Client: The target is an AMIN domain-containing protein from bacteria.

Target sequence: MMARFLGAALLCTLTLTGAQSAVAQSMEDEVKDMSWIGFQQFKEVSRVLVRTTEPVKYKVDTSKPNLVTLILENVNVPLKNNTRQLDTRFFDSPVRYIQPKVIEGPSPSVRIDIYLRRQVPFKEVQNDNVLSLDFQRQ

Starting minibinder: QSPADPIATLFARNGKPYIEDADGNRAELDRPLSDVVAEEVRVDDRELRLRTRDGRWISVPVARVQ

Computed backbone of the complex, before any changes:
């Protein structure tokens, strides 16, 4: 009888832990801000660069030809200018233009469509508050 | 020029497109530049100087320089 009540008390603590987890998850799920987006042409790579207030969760979708879509989860864009299309066509680059868009929903996200002249390899790098996609120029 | 520096940076500010050269000089663009493919970018006075692949320089006026 005592050992079974101790097991039931443990289950009650788990429910209290669940409530604390919900509060902790709310604090950990704070919406981050995309403070800046840009394009940098280097000698060897073309970089699409995103700065955020904190490191972000993201997905990369390459399912469509000549399109790389970067999705930033739980992110706002406080400055409207950071949703403006960036036309990169005058660079000698596989990147043609970049279109950021805020996706409405219960939690905000940012969709960044990167339109390519041709498919090229790229690397994803996130260092602290900077996320970049580095496209091979050749 | 440093090998680690970009040839140019393109970004938006105040709803306008800007370009920054390797020296950090910035210009506000007021027209699309889609007819030119640039290998080098220089911001000068009131113009954007673009070096094409064949080594020629093309000057394009800009709205302002910072």
């Amino acid at each position: 009888m005592m050992a079974r009540f101790l097991g039931a008390a443990l289950l009650c603590t788990l429910t209290l832990t669940g409530a604390q987890s919900a509060v902790a998850q709310s604090m950990e799920d704070e919406v981050k801000d995309m403070s800046w987006i840009g394009f940098q042409q280097f000698k060897e790579v073309s970089r699409v660069l995103v700065r955020t207030t904190e490191p972000v969760k993201y997905k990369v979708d390459t399912s469509k030809p000549n399109l790389v879509t970067l999705i930033l989860e739980n992110v706002n864009v406080p400055l409207k200018n950071n949703t403006r299309q960036l036309d990169t066509r005058f660079f000698d680059s596989p990147v043609r233009y970049i279109q950021p868009k805020v996706i409405e929903g219960p939690s905000p996200s940012v969709r960044i469509d990167i339109y390519l002249r041709r498919q090229v390899p790229f690397k994803e790098v996130q260092n602290d508050n900077v996320l970049s996609l580095d496209f091979q120029r050749q | 020029q440093s090998p680690a520096d970009p040839i140019a940076t393109l970004f938006a500010r105040n709803g306008k497109p800007y370009i920054e050269d390797a020296d950090g000089n910035r210009a506000e663009l007021d027209r699309p530049l889609s007819d030119v493919v640039a290998e080098e970018v220089r911001v000068d006075d009131r113009e954007l100087r673009l070096r094409t692949r064949d080594g020629r320089w093309i000057s394009v006026p800009v709205a302002r320089v910072q």

Consultant: All structures and binding effects here are computed, and would need confirming by experiment.

Client: What do the binder substitutions A12Q, G15N and L33P do? The Ala12 and Gly15 backbones hydrogen-bond to target Asn81 and Arg84 respectively, and Leu33 rests against target Phe90.

Consultant: Predicted binding is stronger, making this the current lead. Gln12 hydrogen-bonds to target Arg84 and the Gln85 backbone, Asn15 to the target's Asn81 backbone, and Pro33 keeps the Phe90 contact. The added amides may help, though no substitution is isolated.

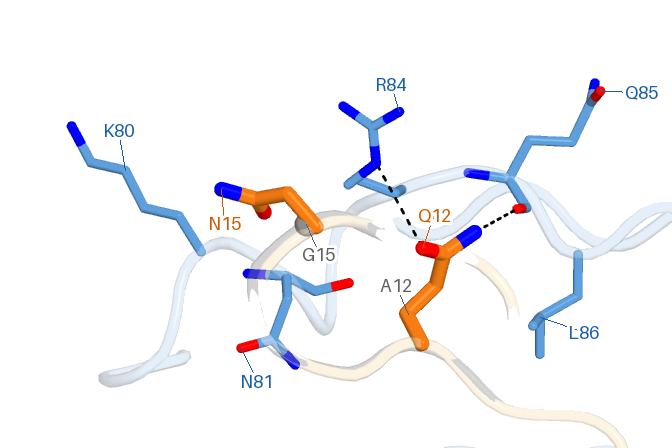
A12Q and G15N near target Asn81, Arg84 and Gln85, with old side chains gray, new ones orange and target residues blue. In every panel, a dashed line is a polar contact in that particular model; some don't hold up in repeat predictions, and the text doesn't count them.

Client: And Q12M, V36F and R53S? Gln12 bonds to target Arg84, Val36 grazes target Phe90, and Arg53 forms a salt bridge with target Asp92.

Consultant: This design has weaker predicted binding. Methionine's side chain packs but cannot replace glutamine's hydrogen bonds, Phe36 remains peripheral, and Ser53 loses the bridge. Those polar losses probably matter.

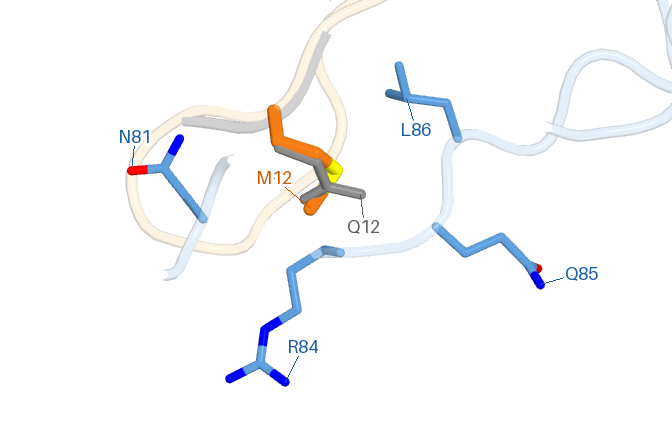
Q12M beside target Asn81, Arg84 and Leu86.

Client: What about I7V, N14D and R53Y? Ile7 contacts target Gln41 and Phe42, Asn14 brushes target Asn81, and Arg53 pairs with target Asp92.

Consultant: Predicted binding weakens. Val7 and Asp14 keep similar contacts, but Tyr53 finds no steady partner, again suggesting that the salt bridge is useful.

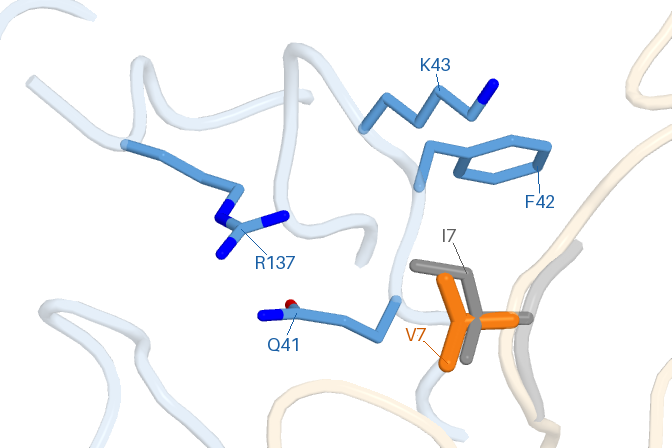
I7V beside target Gln41 and Phe42.

Client: Next are D5P, P32L and V36I. Asp5 and Val36 skim target Phe42 and Phe90 respectively, while Pro32 meets target Asp87.

Consultant: Predicted binding is essentially unchanged, so the lead stays. Leu32 adds contact with target Phe90, perhaps offset by binder Asn15 losing its bond to target Asn81.

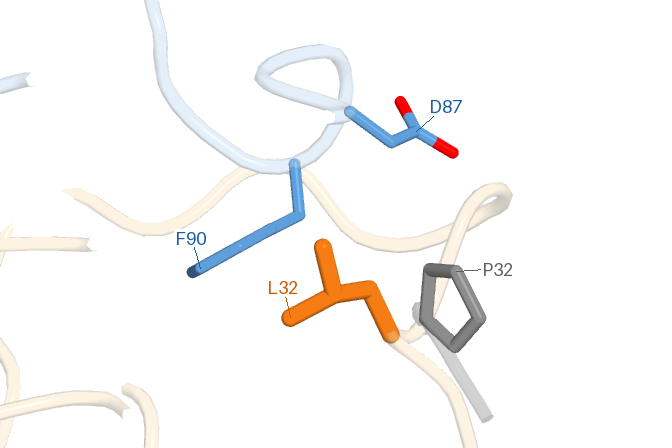
P32L beside target Asp87 and Phe90.

Client: How do T9Y and L10V fare? Thr9 touches target Trp36 and hydrogen-bonds to target Gln40. Leu10 pairs backbones with target Phe39 and nestles against target Leu86, Thr88 and Phe91.

Consultant: Binding is predicted to be much weaker, with no reliable placement of the binder. Tyrosine may be too bulky, or valine too short for that largely hydrophobic patch.

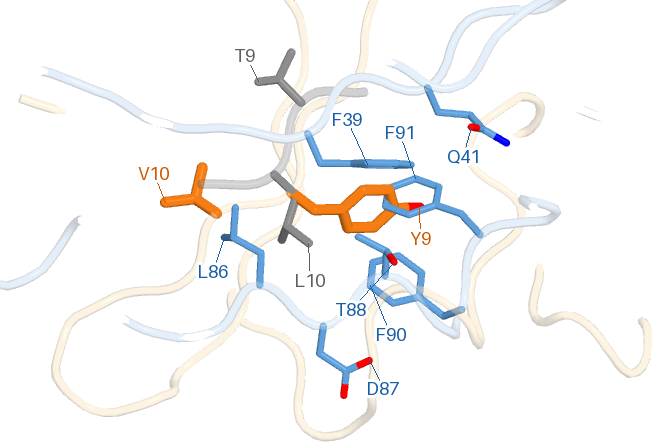
L10V and T9Y overlaid on the lead's pose, near target Phe39, Leu86 and Phe91.

Client: And Q1E, F11Y and R13P? Gln1 has no steady contact, Phe11 lies against target Trp36, and Arg13 grazes target Asn81.

Consultant: The prediction is weaker binding. Tyr11 still meets Trp36, but binder Gln12 and Asn15 lose hydrogen bonds. Proline may distort the strand that positions them.

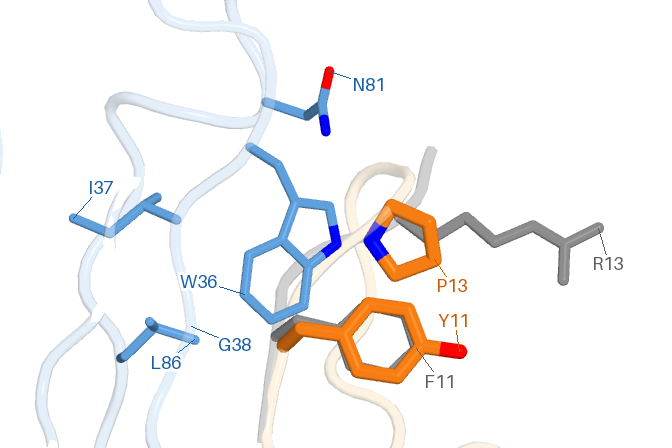
F11Y and R13P near target Trp36 and Asn81.

Client: What of A8L, R13H and N15D? Ala8 contacts target Gln41 and Phe91, Arg13 skims target Asn81, and Asn15 bonds to target Asn81 and Arg84.

Consultant: Predicted binding is weaker. Those contacts persist, but binder Ile7 and Leu10 lose some packing and Gln12 loses its bond to target Arg84. The larger Leu8 might shift the strand.

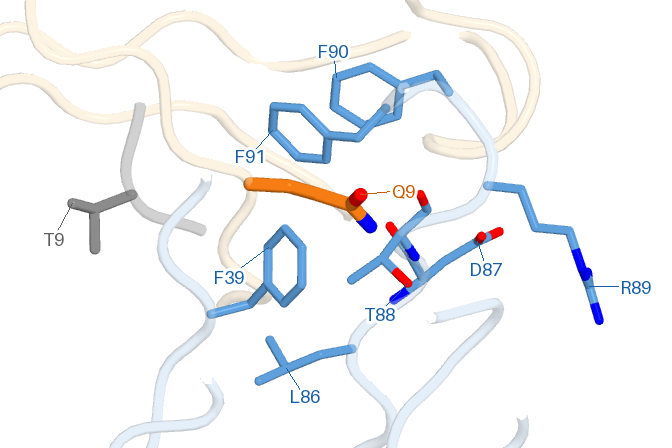
N15D and R13H near target Asn81 and Arg84.

Client: Going back one design, what about P6T, T9Q and Q12D?

Consultant: That design belongs before the A8L design, so the conversation restarts below in the proper order.

Client: The target is the same, and so is the lead. Pro6 contacts target Gln40 and Phe42, Thr9 bonds to target Gln40, and Gln12 to target Arg84 and Gln85.

Consultant: With P6T, T9Q and Q12D, predicted binding is far weaker and the pose is uncertain. Both designs replacing Thr9 fare this way, hinting that its small, strand-favoring side chain matters.

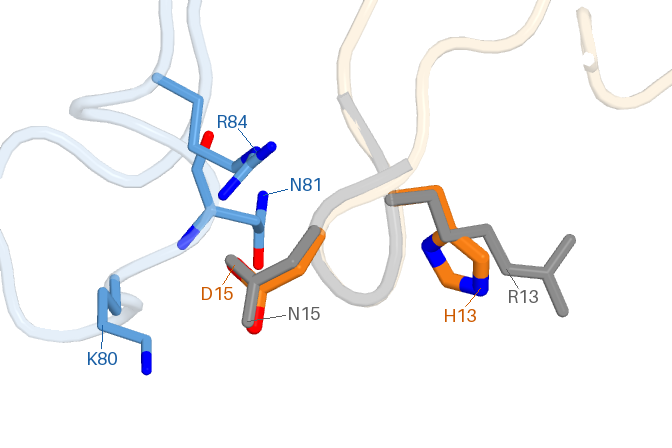
N15D and R13H beside target Lys80, Asn81 and Arg84.

Client: And D5K, N14T and V36W? The old residues only brush target Phe42, Asn81 and Phe90, respectively.

Consultant: Weaker binding is predicted. Binder Trp36 settles against target Phe90, but binder Gln12 and Asn15 lose hydrogen bonds and Pro32 leaves target Asp87. The added bulk may disturb the fit.

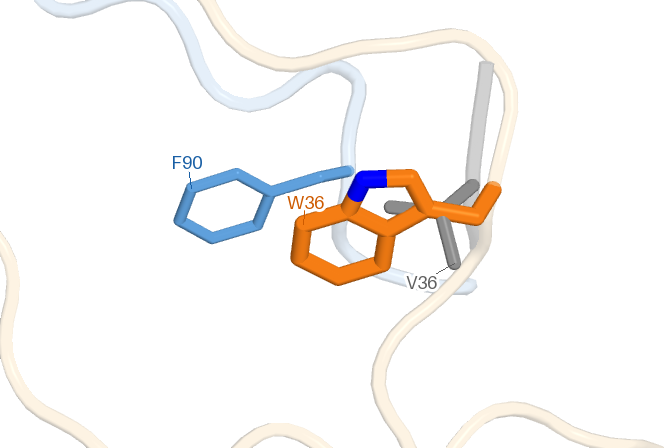
V36W beside target Phe90.

Client: What do A8G and L10F do? Ala8 touches target Phe91, and Leu10 meets target Leu86, Thr88 and Phe91.

Consultant: Predicted binding is stronger, and this becomes the current lead. Both keep their backbone bonds. Gly8 gives up its packing, while Phe10 contacts target Leu86, Asp87 and Phe90. The ring may cover this hydrophobic patch better, with glycine making room.

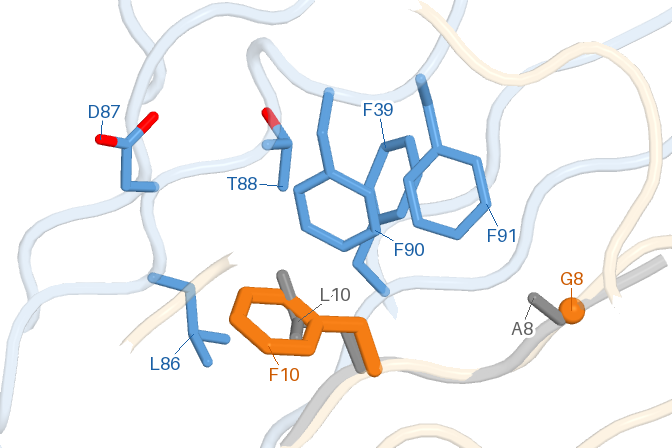
L10F and A8G near target Leu86, Phe90 and Phe91.

Client: Next are F10L, Q12S and R49L. Phe10 covers that patch, Gln12 bonds to target Arg84 and Gln85, and Arg49 has no steady partner.

Consultant: The result is weaker predicted binding. Leu10 loses target Phe90, and Ser12 bonds to target Asn81 instead. This fits a preference for phenylalanine without proving it.

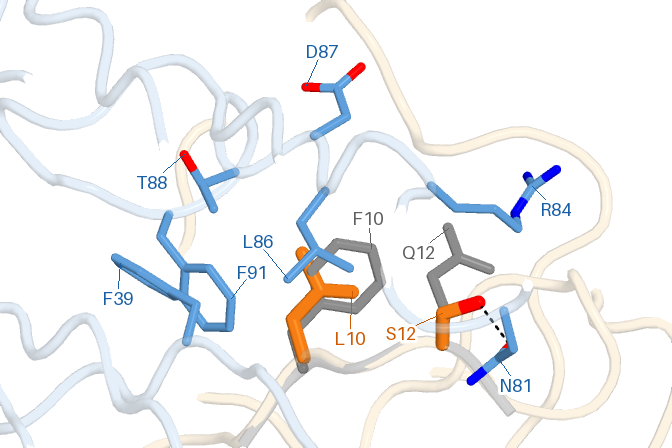
F10L and Q12S near target Asn81, Arg84 and Leu86.

Client: And R13I with V36A? Arg13 grazes target Asn81, and Val36 skims target Arg89 and Phe90.

Consultant: Predicted binding is much weaker. Both positions stay marginal, so their own contacts don't explain it. Binder Phe10, Asn15 and Pro32 lose some packing, suggesting an indirect effect.

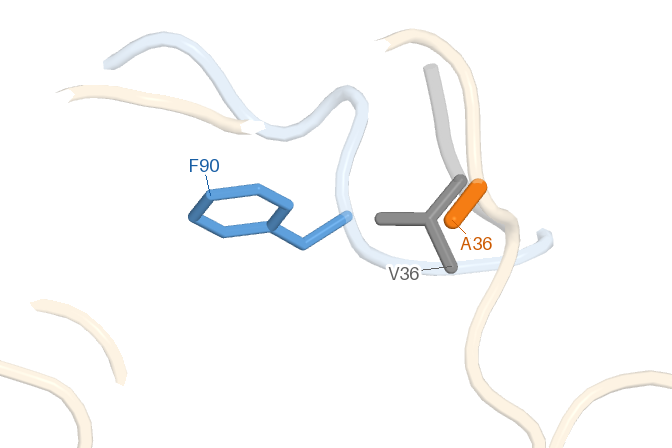
V36A beside target Phe90.

Client: How about Q12S and A38V? Gln12 bonds to target Arg84 and Gln85, and Ala38 pairs backbones with target Phe90.

Consultant: Binding comes out far weaker in the prediction. Ser12 switches to target Asn81, and Val38 keeps its bond and adds packing, while binder Asn15 and Pro32 lose contacts. Branched valine may displace the loop.

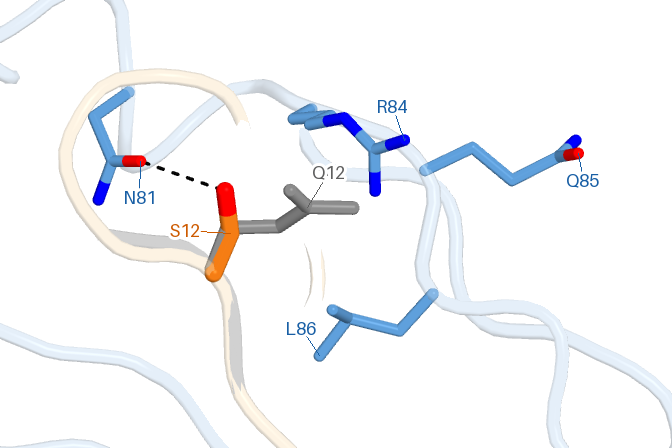
Q12S near target Asn81, Arg84 and Gln85.

Client: And D5H, Q12S and V37K? Asp5 brushes target Phe42, Gln12 has those same bonds, and Val37 rests against target Asp92.

Consultant: Predicted binding strengthens, making this the current lead. His5 stays peripheral and Ser12 bonds to target Asn81. Lys37 pairs backbones with target Phe90 and contacts target Asp92 and the like-charged Arg117, which gains a salt bridge to binder Asp35. Since Q12S also appears in losing designs, these loop contacts seem the likelier explanation.

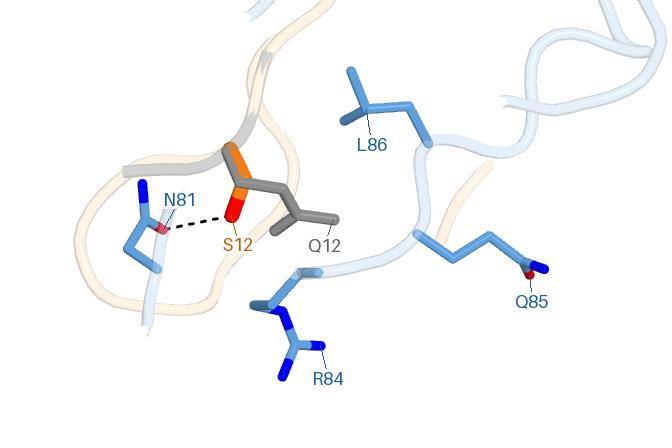
Q12S beside target Asn81, Arg84 and Leu86.

Client: What about I7P and F11M? Ile7 pairs backbones with target Gln41, and Phe11 lies against target Trp36.

Consultant: Much weaker binding is predicted, with no dependable pose. Proline lacks the backbone NH used in strand pairing, and methionine removes an aromatic ring; either could matter.

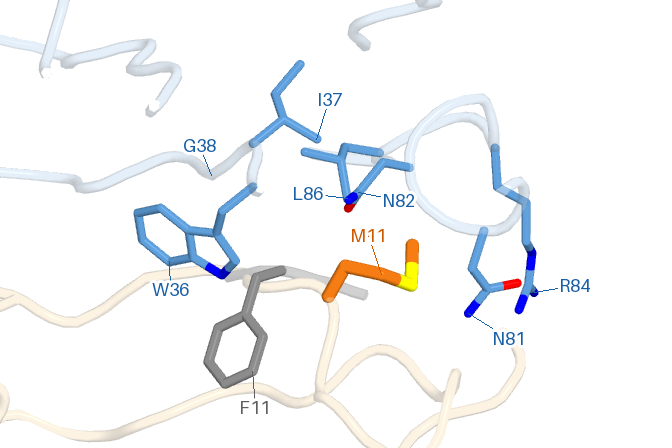
F11M near target Trp36.

Client: And P6L, F10H and A38V? Pro6 touches target Phe42, Phe10 meets target Leu86, Phe90 and Phe91, and Ala38 pairs backbones with target Phe90 and Asp92.

Consultant: Predicted binding weakens sharply, and the binder's position is uncertain. Polar histidine may suit the hydrophobic patch poorly, though A38V is also suspect.

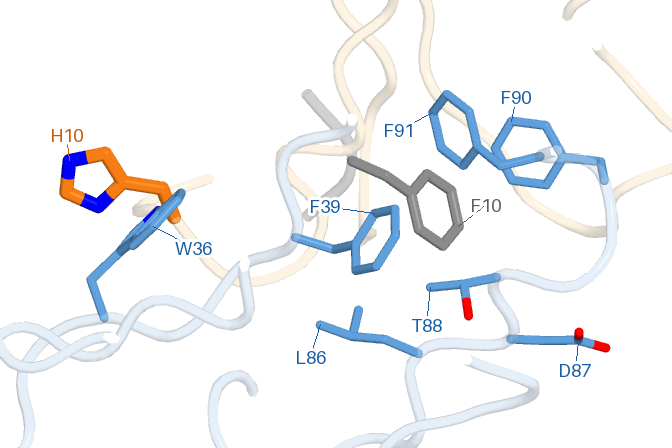
F10H overlaid on the lead's pose, near target Leu86, Phe90 and Phe91.

Client: What of R13E and P33L? Arg13's backbone bonds to target Asn81, and Pro33 sits against target Phe90.

Consultant: This design has far weaker predicted binding and no trustworthy pose. Leu33 is accommodated in the starting binder, so the charge reversal seems more suspect, though the contacts don't show why.

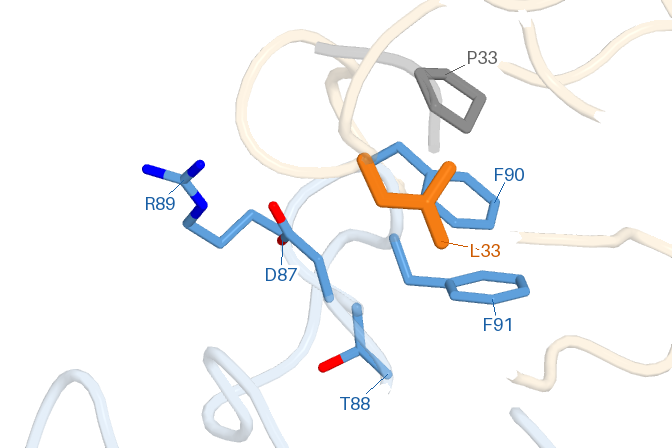
P33L overlaid on the lead's pose, near target Phe90.

Client: And G8V, N15I and D35E? Gly8 pairs backbones with target Gln41, Asn15 bonds to target Asn81 and Arg84, and Asp35 contacts target Arg89 and Arg117.

Consultant: Predicted binding is much weaker, leaving the new contacts unresolved. Valine might crowd binder Phe10, isoleucine strain the loop, or the longer glutamate misplace the salt bridge.

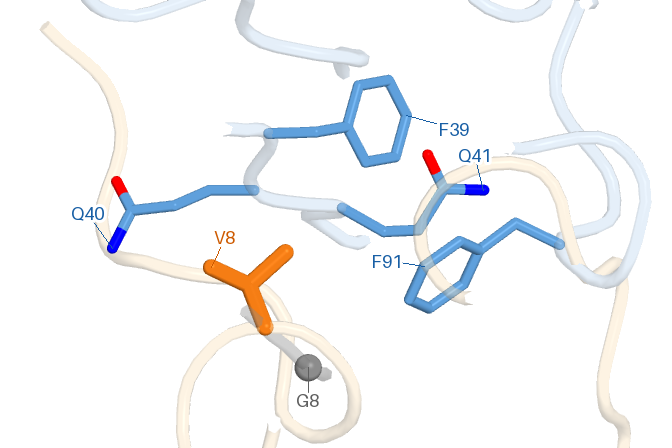
G8V overlaid on the lead's pose, near target Gln41 and Phe91.

Client: Which design is best overall?

Consultant: The current lead, carrying D5H, A8G, L10F, A12S, G15N, L33P and V37K, has much stronger predicted binding than the start.

Final sequence: QSPAHPIGTFFSRNNKPYIEDADGNRAELDRPPSDVKAEEVRVDDRELRLRTRDGRWISVPVARVQ

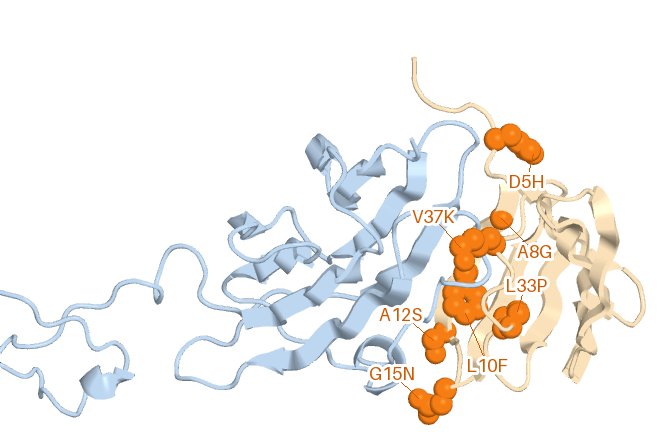
The final complex, with the target pale blue, the binder pale orange and side chains differing from the start as orange spheres.

Client: What does this target want from a binder?

Consultant: The predictions favor a strand pairing with target Phe39 and Gln41. Along it, the binder offers hydrophobic Ile7, tiny Gly8, hydrogen-bonding Thr9, aromatic Phe10 for target Leu86, Phe90 and Phe91, and Phe11 for target Trp36. Small, polar Ser12 and Asn15 meet the target around Asn81 and Arg84.

They also favor compact binder Pro33 and Ala38 beside target Phe90, positive Lys37 and Arg53 near target Asp92, and negative Asp35 opposite target Arg117. They disfavor proline in the pairing strand, valine or histidine at binder position 10, and replacing binder Thr9, Arg13, Ala38 or Arg53. Because the substitutions come in groups, each individual preference remains an inference.